Scientist: The target is a DUF1353 domain-containing protein from Halomonas: MQVEIPHRLLTTRAPSDAPAPWARHATRWMVASTWVVIADGKRFEIPVGFVFDGSSVPRLLWWLWPPGYAPAWEAACFHDWCYAFGYRRVSKRFADDAFRSIMLRQGARPWIARIFHAAVSRFGRGGW

The starting antibody Fv, numbered sequentially along each chain, is: VH: EVQLVQSGPELKKPGASVKVSCKASGYTSKGYFDNWVRQAPGQGLEWMGWITSYNSVRTYADDFKGRFVFSLDTSVSTAYLQISSLKAEDTAVYYCERYEYYYNWGQGTLVTVSS VL: DIQVTQSPSSLSASVGDRVTITCITSTDIESALNWYQQKPGKVPKLLISGADNLQPGVPSRFSGSGSGTDFTLTISSLQPEDVATYYCLQNYILPKTFGQGTKVEIK

A model of the two together, with the target as the first chain:
């Protein structure tokens, strides 16, 4: 999958006033400025204020490679977006393939990207 | 498609409270943003803030921190705006705007605060 | 907060005229600017997202351009049904901010 990311993802910690503090991950991040991803020629605008925590990725991977593993961060944001909002426009396969492609473009070792891809393909659950 | 139907107009006295509802009809989505936008009579649009369905995070613009509370009941696909301690300057049309895949607007709710 | 200055505040033009509305932001917002149309007594409608992405069902006479801090909405040939107030909105960072609006009339 061809992926272009014109500008780096900027994030901040999500507000702590969420009514469900028992979210799947301990830390939730908020997109600090509207972020654009172009995947296979399709333009996606991830709006400022979108909150993500990598919950579309099985928790075991975050235990082994915490969210601070830089190549997975942008991939997790876009993947969470697709699983929450994009499922009416894109397939699960598209989202999972984009996850791997973004990781590779951000410098992930190919075997790590394959492990993440296999895990989200096997266990990831979105709106599909 | 999703249609947003807001509650009817409200006439209130200063110091009272009001709760505006915004109900989505049609298919229910798991993820959406509900924005609230205010328009005072004869004035422009003003973004008040938003709430997300999938993690219930609320964000308020500075002028709307305090007396304004956003909430959701996802079981009935309904967003709420509650305004407490109403003031005359709260007289406005209040719009909800839901983003799922496209932006959809409610028809607006006129809240009039008058002695 | 990002200030959004919209100009002109109002304009009057003839049917068929080219109309241009400008929004200037206090900070570089890349292309994160939306244009809305609000006809009298109606709810706002999104015309253009991301500075230049025309929304489905919006007539092709509407176009958007610009990036950074200077943005333009153009109506290539004004029609009677285009009488409305037009707003820009920056959605680059929170809080989102609307321009003051431009009232477009037919003379």
């Amino acid at each position: 999958m061809q992926v272009e990311i014109p500008h780096r993802l900027l994030t901040t910690r999500a507000p702590s006033d969420a009514p469900a503090p028992w979210a799947r991950h301990a830390t939730r991040w908020m997109v600090a400025s509207t972020w654009v991803v172009i995947a296979d020629g399709k333009r996606f605008e991830i709006p400022v204020g979108f909150v993500f925590d990598g919950s579309s990725v099985p928790r075991l991977l975050w235990w082994l490679w915490p969210p601070g593993y830089a190549p997975a961060w942008e991939a997790a944001c876009f993947h969470d977006w697709c699983y929450a909002f994009g499922y009416r426009r894109v397939s699960k396969r598209f989202a999972d393939d984009a996850f791997r492609s973004i990781m590779l473009r951000q410098g992930a070792r190919p075997w790590i990207a394959r492990i993440f891809h296999a895990a989200v393909s096997r266990f990831g659950r979105g709106g599909w | 498609e999703v249609q947003l139907v807001q509650s009817g107009p409200e006439l209130k006295k200063p110091g009272a409270s009001v709760k505006v509802s915004c109900k989505a009809s049609g298919y229910t989505s798991k993820g959406y943003f509900d924005n609230w936008v205010r328009q005072a009579p004869g004035q422009g649009l003003e973004w008040m803030g938003w709430i997300t369905s999938y993690n219930s995070v609320r964000t308020y613009a500075d002028d709307f921190k305090g007396r304004f509370v956003f909430s959701l009941d996802t079981s009935v696909s309904t967003a709420y705006l509650q305004i407490s301690s109403l003031k005359a300057e709260d007289t406005a049309v209040y719009y909800c705007e839901r983003y799922e895949y496209y932006y959809n607007w409610g028809q607006g709710t006129l809240v009039t605060v008058s002695s | 907060d990002i200030q959004v200055t919209q100009s002109p505040s109002s304009l009057s033009a003839s049917v068929g005229d080219r109309v241009t509305i400008t929004c200037i932001t206090s900070t570089d917002i890349e292309s994160a600017l939306n244009w809305y149309q609000q006809k009298p007594g109606k709810v706002p409608k999104l015309l253009i997202s991301g500075a230049d992405n025309l929304q489905p069902g919006v007539p092709s006479r509407f176009s958007g351009s610009g990036s950074g801090t200077d943005f333009t909405l153009t109506i290539s040939s004004l029609q009677p049904e285009d009488v409305a107030t037009y707003y820009c909105l920056q959605n680059y960072i929170l809080p989102k901010t609307f321009g003051q609006g431009t009232k477009v009339e037919i003379k």

Colleague: All structures and binding outcomes here are computed, not measured.

Scientist: What happens with H:tyrosine 54 to glutamine and L:serine 31 to threonine?

Colleague: The variant ranks higher and becomes the parent. In heavy-chain CDR2, H:Gln54 gives up the tyrosine's contact with target Phe85 but still touches Phe50 and hydrogen-bonds to Val51's backbone. In light-chain CDR1, L:Thr31 gains a hydrogen bond to target Arg43, which may contribute.

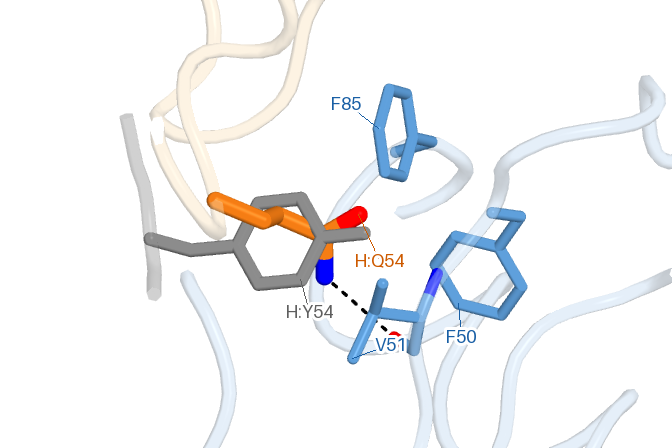
H:tyrosine 54 to glutamine near Phe50, Val51 and Phe85, with old side chains gray, new ones orange and target residues blue. Throughout, dashed lines are the polar contacts of just the one model drawn; a bond that most other predictions lack is treated as absent in the text.

Scientist: Taking unprefixed residues as the target's, what about H:phenylalanine 33 to arginine and L:isoleucine 93 to leucine?

Colleague: The modelled interaction gets much weaker, with no reliable binding arrangement, so the parent stays. H:Phe33 in CDR1 lies against Pro47, Gly49, Phe50, Trp81 and Phe85. A charge probably suits that hydrophobic patch poorly, though the change at L:Ile93, against Ser33, could also matter.

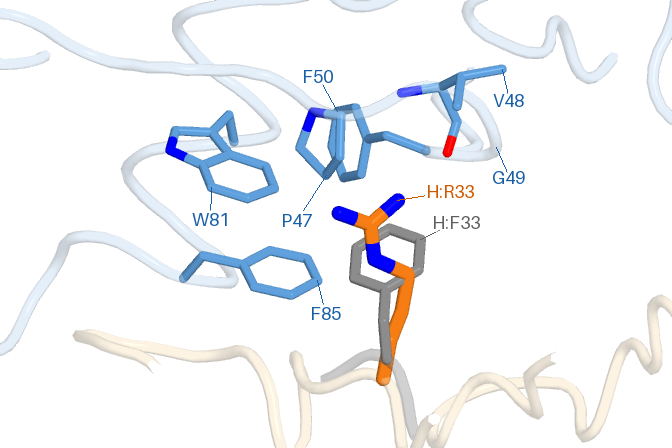
H:phenylalanine 33 to arginine, overlaid on the parent's pose, near Pro47, Phe50, Trp81 and Phe85.

Scientist: And H:asparagine 55 to lysine, H:tyrosine 101 to glutamate and H:tyrosine 103 to glycine?

Colleague: The ranking hardly moves, and ties leave the parent in place. H:Lys55 reaches Arg28, bringing like charges together. In CDR3, H:Glu101 keeps Arg89 but loses Phe44, while H:Gly103 gives up only a faint contact with Glu45.

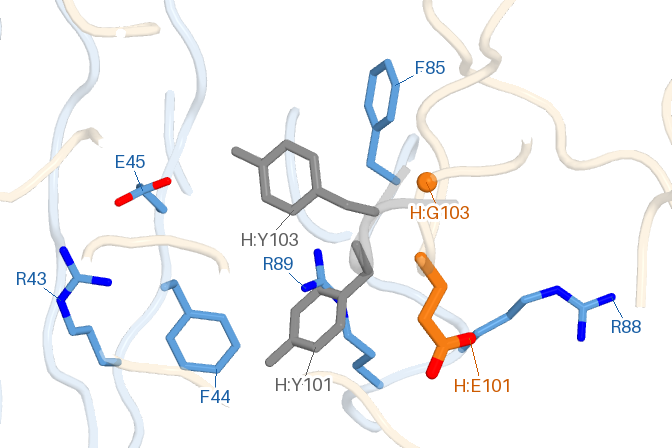
H:tyrosine 101 to glutamate and H:tyrosine 103 to glycine near Phe44, Glu45 and Arg89.

Scientist: How about H:serine 29 to threonine, H:tyrosine 32 to arginine and H:tyrosine 103 to threonine?

Colleague: Predicted affinity is about the same. H:Thr29 settles against Tyr87, which the serine only grazes. The two tyrosines have little contact to lose: position 32 brushes Phe85 either way, and position 103 drops its slight touch on Glu45.

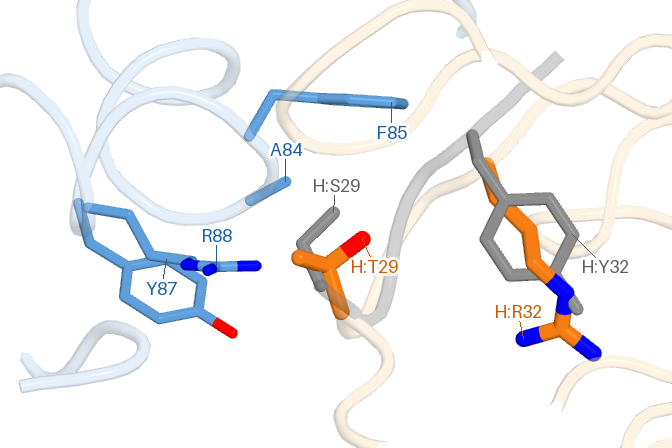
H:serine 29 to threonine and H:tyrosine 32 to arginine near Phe85 and Tyr87.

Scientist: What comes of H:tyrosine 102 to serine with L:asparagine 91 to glutamate?

Colleague: This ranks far lower and is dropped, as no dependable pose emerges. In the parent, H:Tyr102 hydrogen-bonds to Arg89, and L:Asn91 in CDR3 bonds through its backbone to Thr34. The new glutamate might repel nearby Glu45, but the two effects cannot be separated.

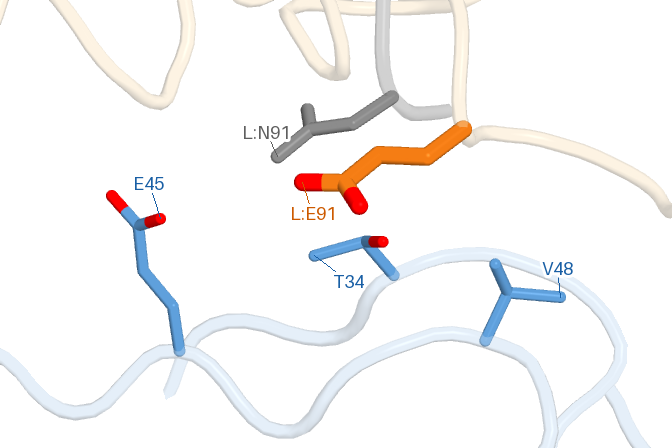
L:asparagine 91 to glutamate near Thr34, Glu45 and Val48.

Scientist: Suppose we take H:tyrosine 99 to phenylalanine, H:tyrosine 101 to phenylalanine and L:leucine 94 to tyrosine?

Colleague: It ranks level with the parent. Lacking the hydroxyl, H:Phe99 loses a hydrogen bond to Glu45's backbone but keeps Pro47 and Trp81. H:Phe101 adds Trp81, Phe85 and Gly86, and L:Tyr94 bonds to Val48's backbone. The extra contacts bring no net gain.

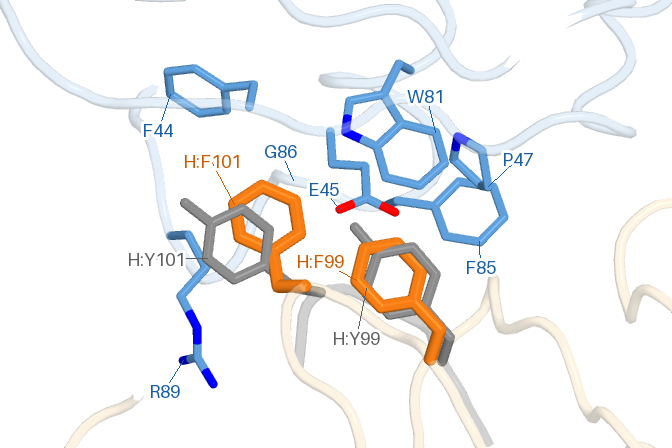
H:tyrosine 99 to phenylalanine and H:tyrosine 101 to phenylalanine near Glu45, Pro47, Trp81 and Phe85.

Scientist: And H:serine 29 to aspartate, H:glutamate 100 to arginine and H:tyrosine 101 to asparagine?

Colleague: The modelled interaction holds steady. H:Asp29 forms a salt bridge with Arg88, but H:Arg100 puts a positive charge beside that same residue, and H:Asn101 loses the ring's packing with Phe44 and Arg89. Gains and losses may cancel.

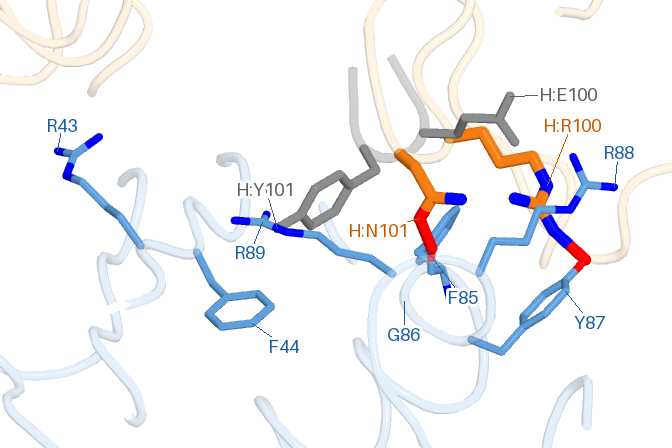
H:glutamate 100 to arginine and H:tyrosine 101 to asparagine near Phe44, Arg88 and Arg89.

Scientist: What about H:asparagine 55 to methionine with L:asparagine 53 to tryptophan?

Colleague: Little change in affinity is expected. The longer H:Met55 lies along Arg28, Val51, Phe52 and Asp53, but neighbouring H:Gln54 loses its contacts. In CDR2, L:Trp53 only skims Arg43, although L:Asp52 now forms a salt bridge there.

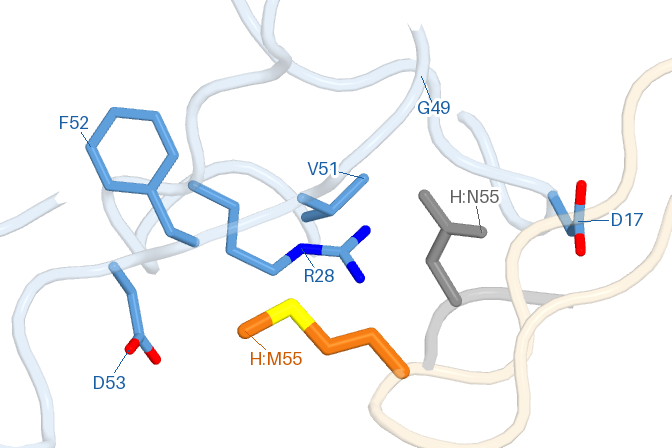
H:asparagine 55 to methionine near Arg28, Val51, Phe52 and Asp53.

Scientist: And H:glutamate 100 to valine with L:asparagine 53 to histidine?

Colleague: The variant ties with the parent. H:Val100 is marginal to Phe85, much like the glutamate, and L:His53 rests on Arg43 as the asparagine does.

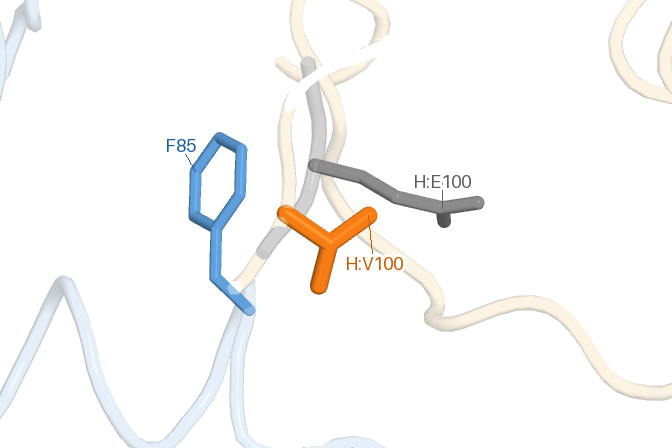
H:glutamate 100 to valine near Phe85.

Scientist: How do H:glycine 31 to histidine, L:glutamate 30 to tyrosine and L:alanine 32 to isoleucine fare?

Colleague: Together they are expected to enhance affinity, and all three carry forward. H:His31 covers Ala84 and Phe85, which the glycine scarcely reaches. L:Ile32 meets Thr34 and Val36, where the alanine only grazes Thr34. L:Tyr30 stays against His7 but loses the hydrogen bond. Larger CDR1 side chains plausibly fill space at the rim, though none earns the credit alone.

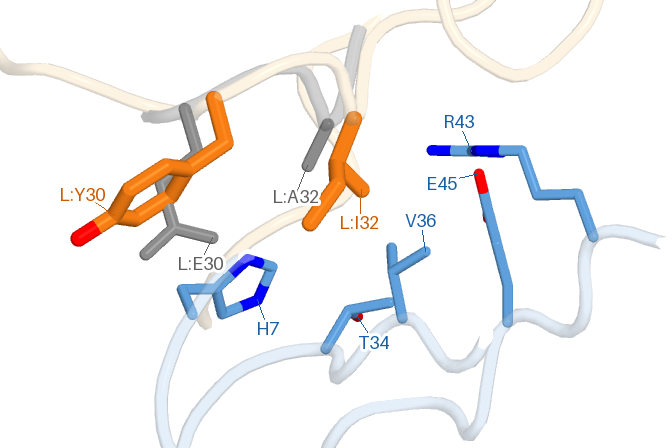
L:alanine 32 to isoleucine and L:glutamate 30 to tyrosine near His7, Thr34 and Val36.

Scientist: From that parent, what about H:tyrosine 32 to histidine and H:glutamate 100 to leucine?

Colleague: The ranking is essentially unchanged. H:Leu100 gains hydrophobic contact with Phe85, but H:His32 loses the tyrosine's faint touch and H:Phe33 slips off that ring, perhaps exchanging one contact for another.

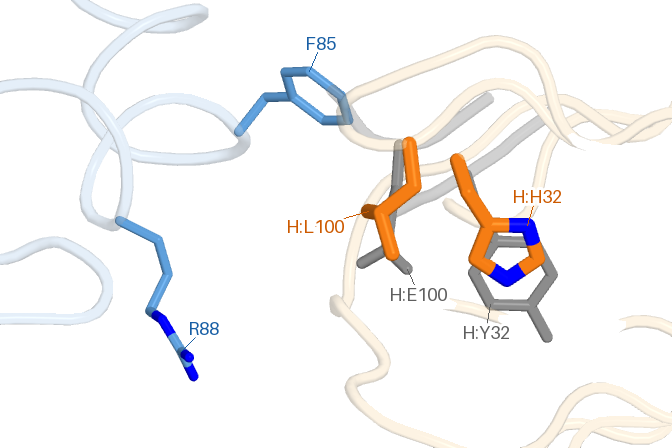
H:glutamate 100 to leucine and H:tyrosine 32 to histidine near Phe85 and Arg88.

Scientist: And H:glutamine 54 to methionine with H:tyrosine 102 to threonine?

Colleague: Modelled binding stays similar. H:Met54 loses the hydrogen bond to Val51 and most contact with Phe50, while H:Thr102 hardly reaches Arg89, where the tyrosine packs. The contacts don't explain why this costs so little, but neither original residue looks indispensable.

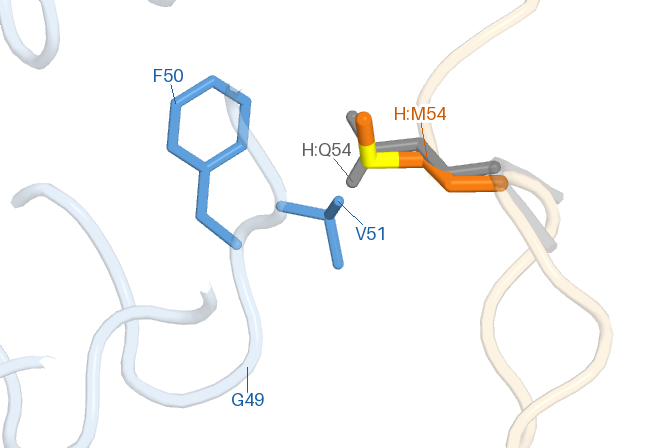
H:glutamine 54 to methionine near Phe50 and Val51.

Scientist: What follows from H:tyrosine 102 to lysine and L:isoleucine 32 to lysine?

Colleague: They are expected to reduce affinity sharply, so neither is kept. H:Lys102 loses Arg89. L:Lys32 hydrogen-bonds to His7 and Thr34's backbone but leaves Val36, and L:Thr31 loses its bond to Arg43. Since threonine is tolerated at H:102, added positive charge near these arginines is a likelier cause than losing the ring.

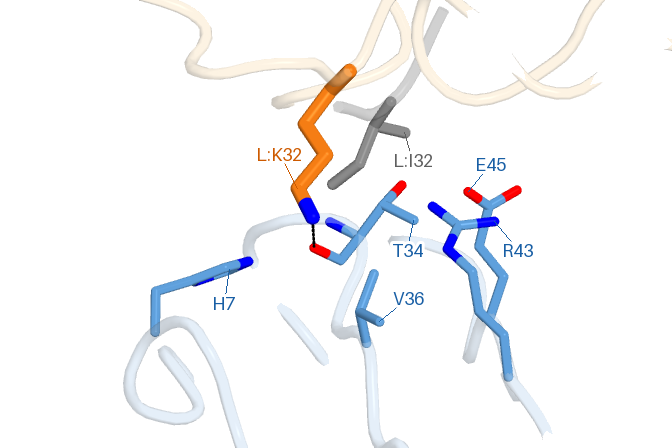
L:isoleucine 32 to lysine near His7, Thr34, Val36 and Arg43.

Scientist: How about H:threonine 28 to histidine and L:asparagine 53 to tyrosine?

Colleague: This ranks alongside the parent. Neither residue at H:28 makes lasting contact. L:Tyr53 sits more closely against Arg43 than the asparagine, while L:Ile32 loses Val36.

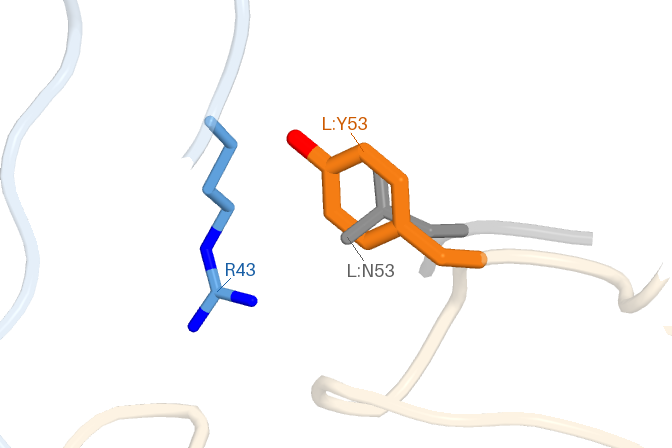
L:asparagine 53 to tyrosine near Arg43.

Scientist: And H:asparagine 55 to glutamate with L:asparagine 91 to histidine?

Colleague: The modelled interaction gets stronger, making this the parent. H:Glu55 forms a salt bridge with Arg28, which the asparagine hardly reaches, and L:His91 preserves the backbone bond to Thr34. Charge pairing is a plausible reason, since the lysine and methionine variants also touch Arg28 without gaining, though the histidine may contribute.

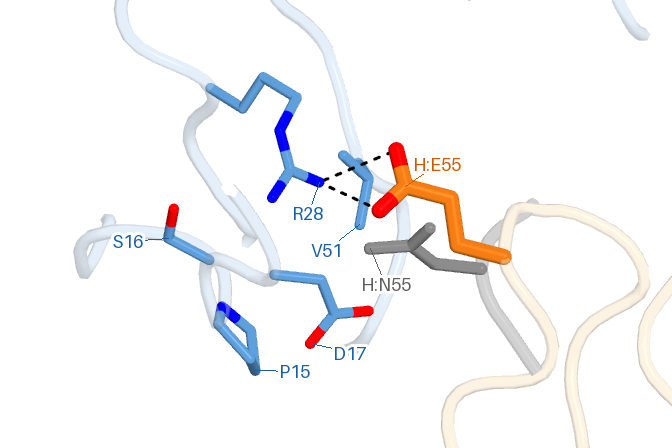
H:asparagine 55 to glutamate near Asp17, Arg28 and Val51.

Scientist: What about H:threonine 52 to aspartate and L:tyrosine 92 to proline?

Colleague: The variant ranks much lower and has no trustworthy pose. In the parent, L:Tyr92 lies against Ser33 and pairs backbone to backbone with Thr34. Proline lacks an amide hydrogen and constrains the loop, so it may disrupt that pairing. The aspartate, replacing a threonine that brushes Gly49, could also hurt.

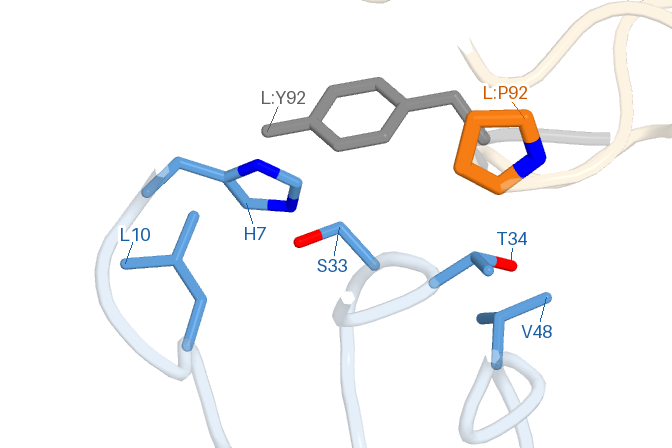
L:tyrosine 92 to proline, overlaid on the parent's pose, near Ser33 and Thr34.

Scientist: Which design is best overall?

Colleague: The current parent, carrying H:His31, H:Gln54, H:Glu55, L:Tyr30, L:Thr31, L:Ile32 and L:His91. It ranks far above the start, with a moderately confident predicted interface: VH: EVQLVQSGPELKKPGASVKVSCKASGYTSKHYFDNWVRQAPGQGLEWMGWITSQESVRTYADDFKGRFVFSLDTSVSTAYLQISSLKAEDTAVYYCERYEYYYNWGQGTLVTVSS VL: DIQVTQSPSSLSASVGDRVTITCITSTDIYTILNWYQQKPGKVPKLLISGADNLQPGVPSRFSGSGSGTDFTLTISSLQPEDVATYYCLQHYILPKTFGQGTKVEIK

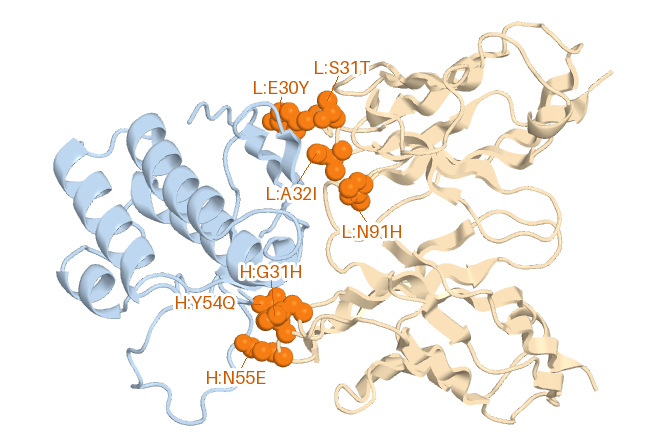
The whole complex, with the target pale blue, the binder pale orange and side chains that differ from the start as orange spheres.

Scientist: So what does this target want from a binder?

Colleague: The predictions favor an aromatic H:Phe33 on the patch around Pro47, Phe50 and Phe85, supported by H:Trp50 and H:Tyr99, and an L:91–92 backbone that can hydrogen-bond to Thr34. Around these, they favor an acid at H:55 facing Arg28, a small hydrogen-bonding residue at L:31 for Arg43, and larger uncharged side chains at H:31, L:30 and L:32. Positions H:32, H:100, H:101, H:103 and L:53 appear permissive.

They disfavor arginine at H:33, glutamate at L:91, lysines at H:102 and L:32, and proline at L:92, though each is seen only alongside another change.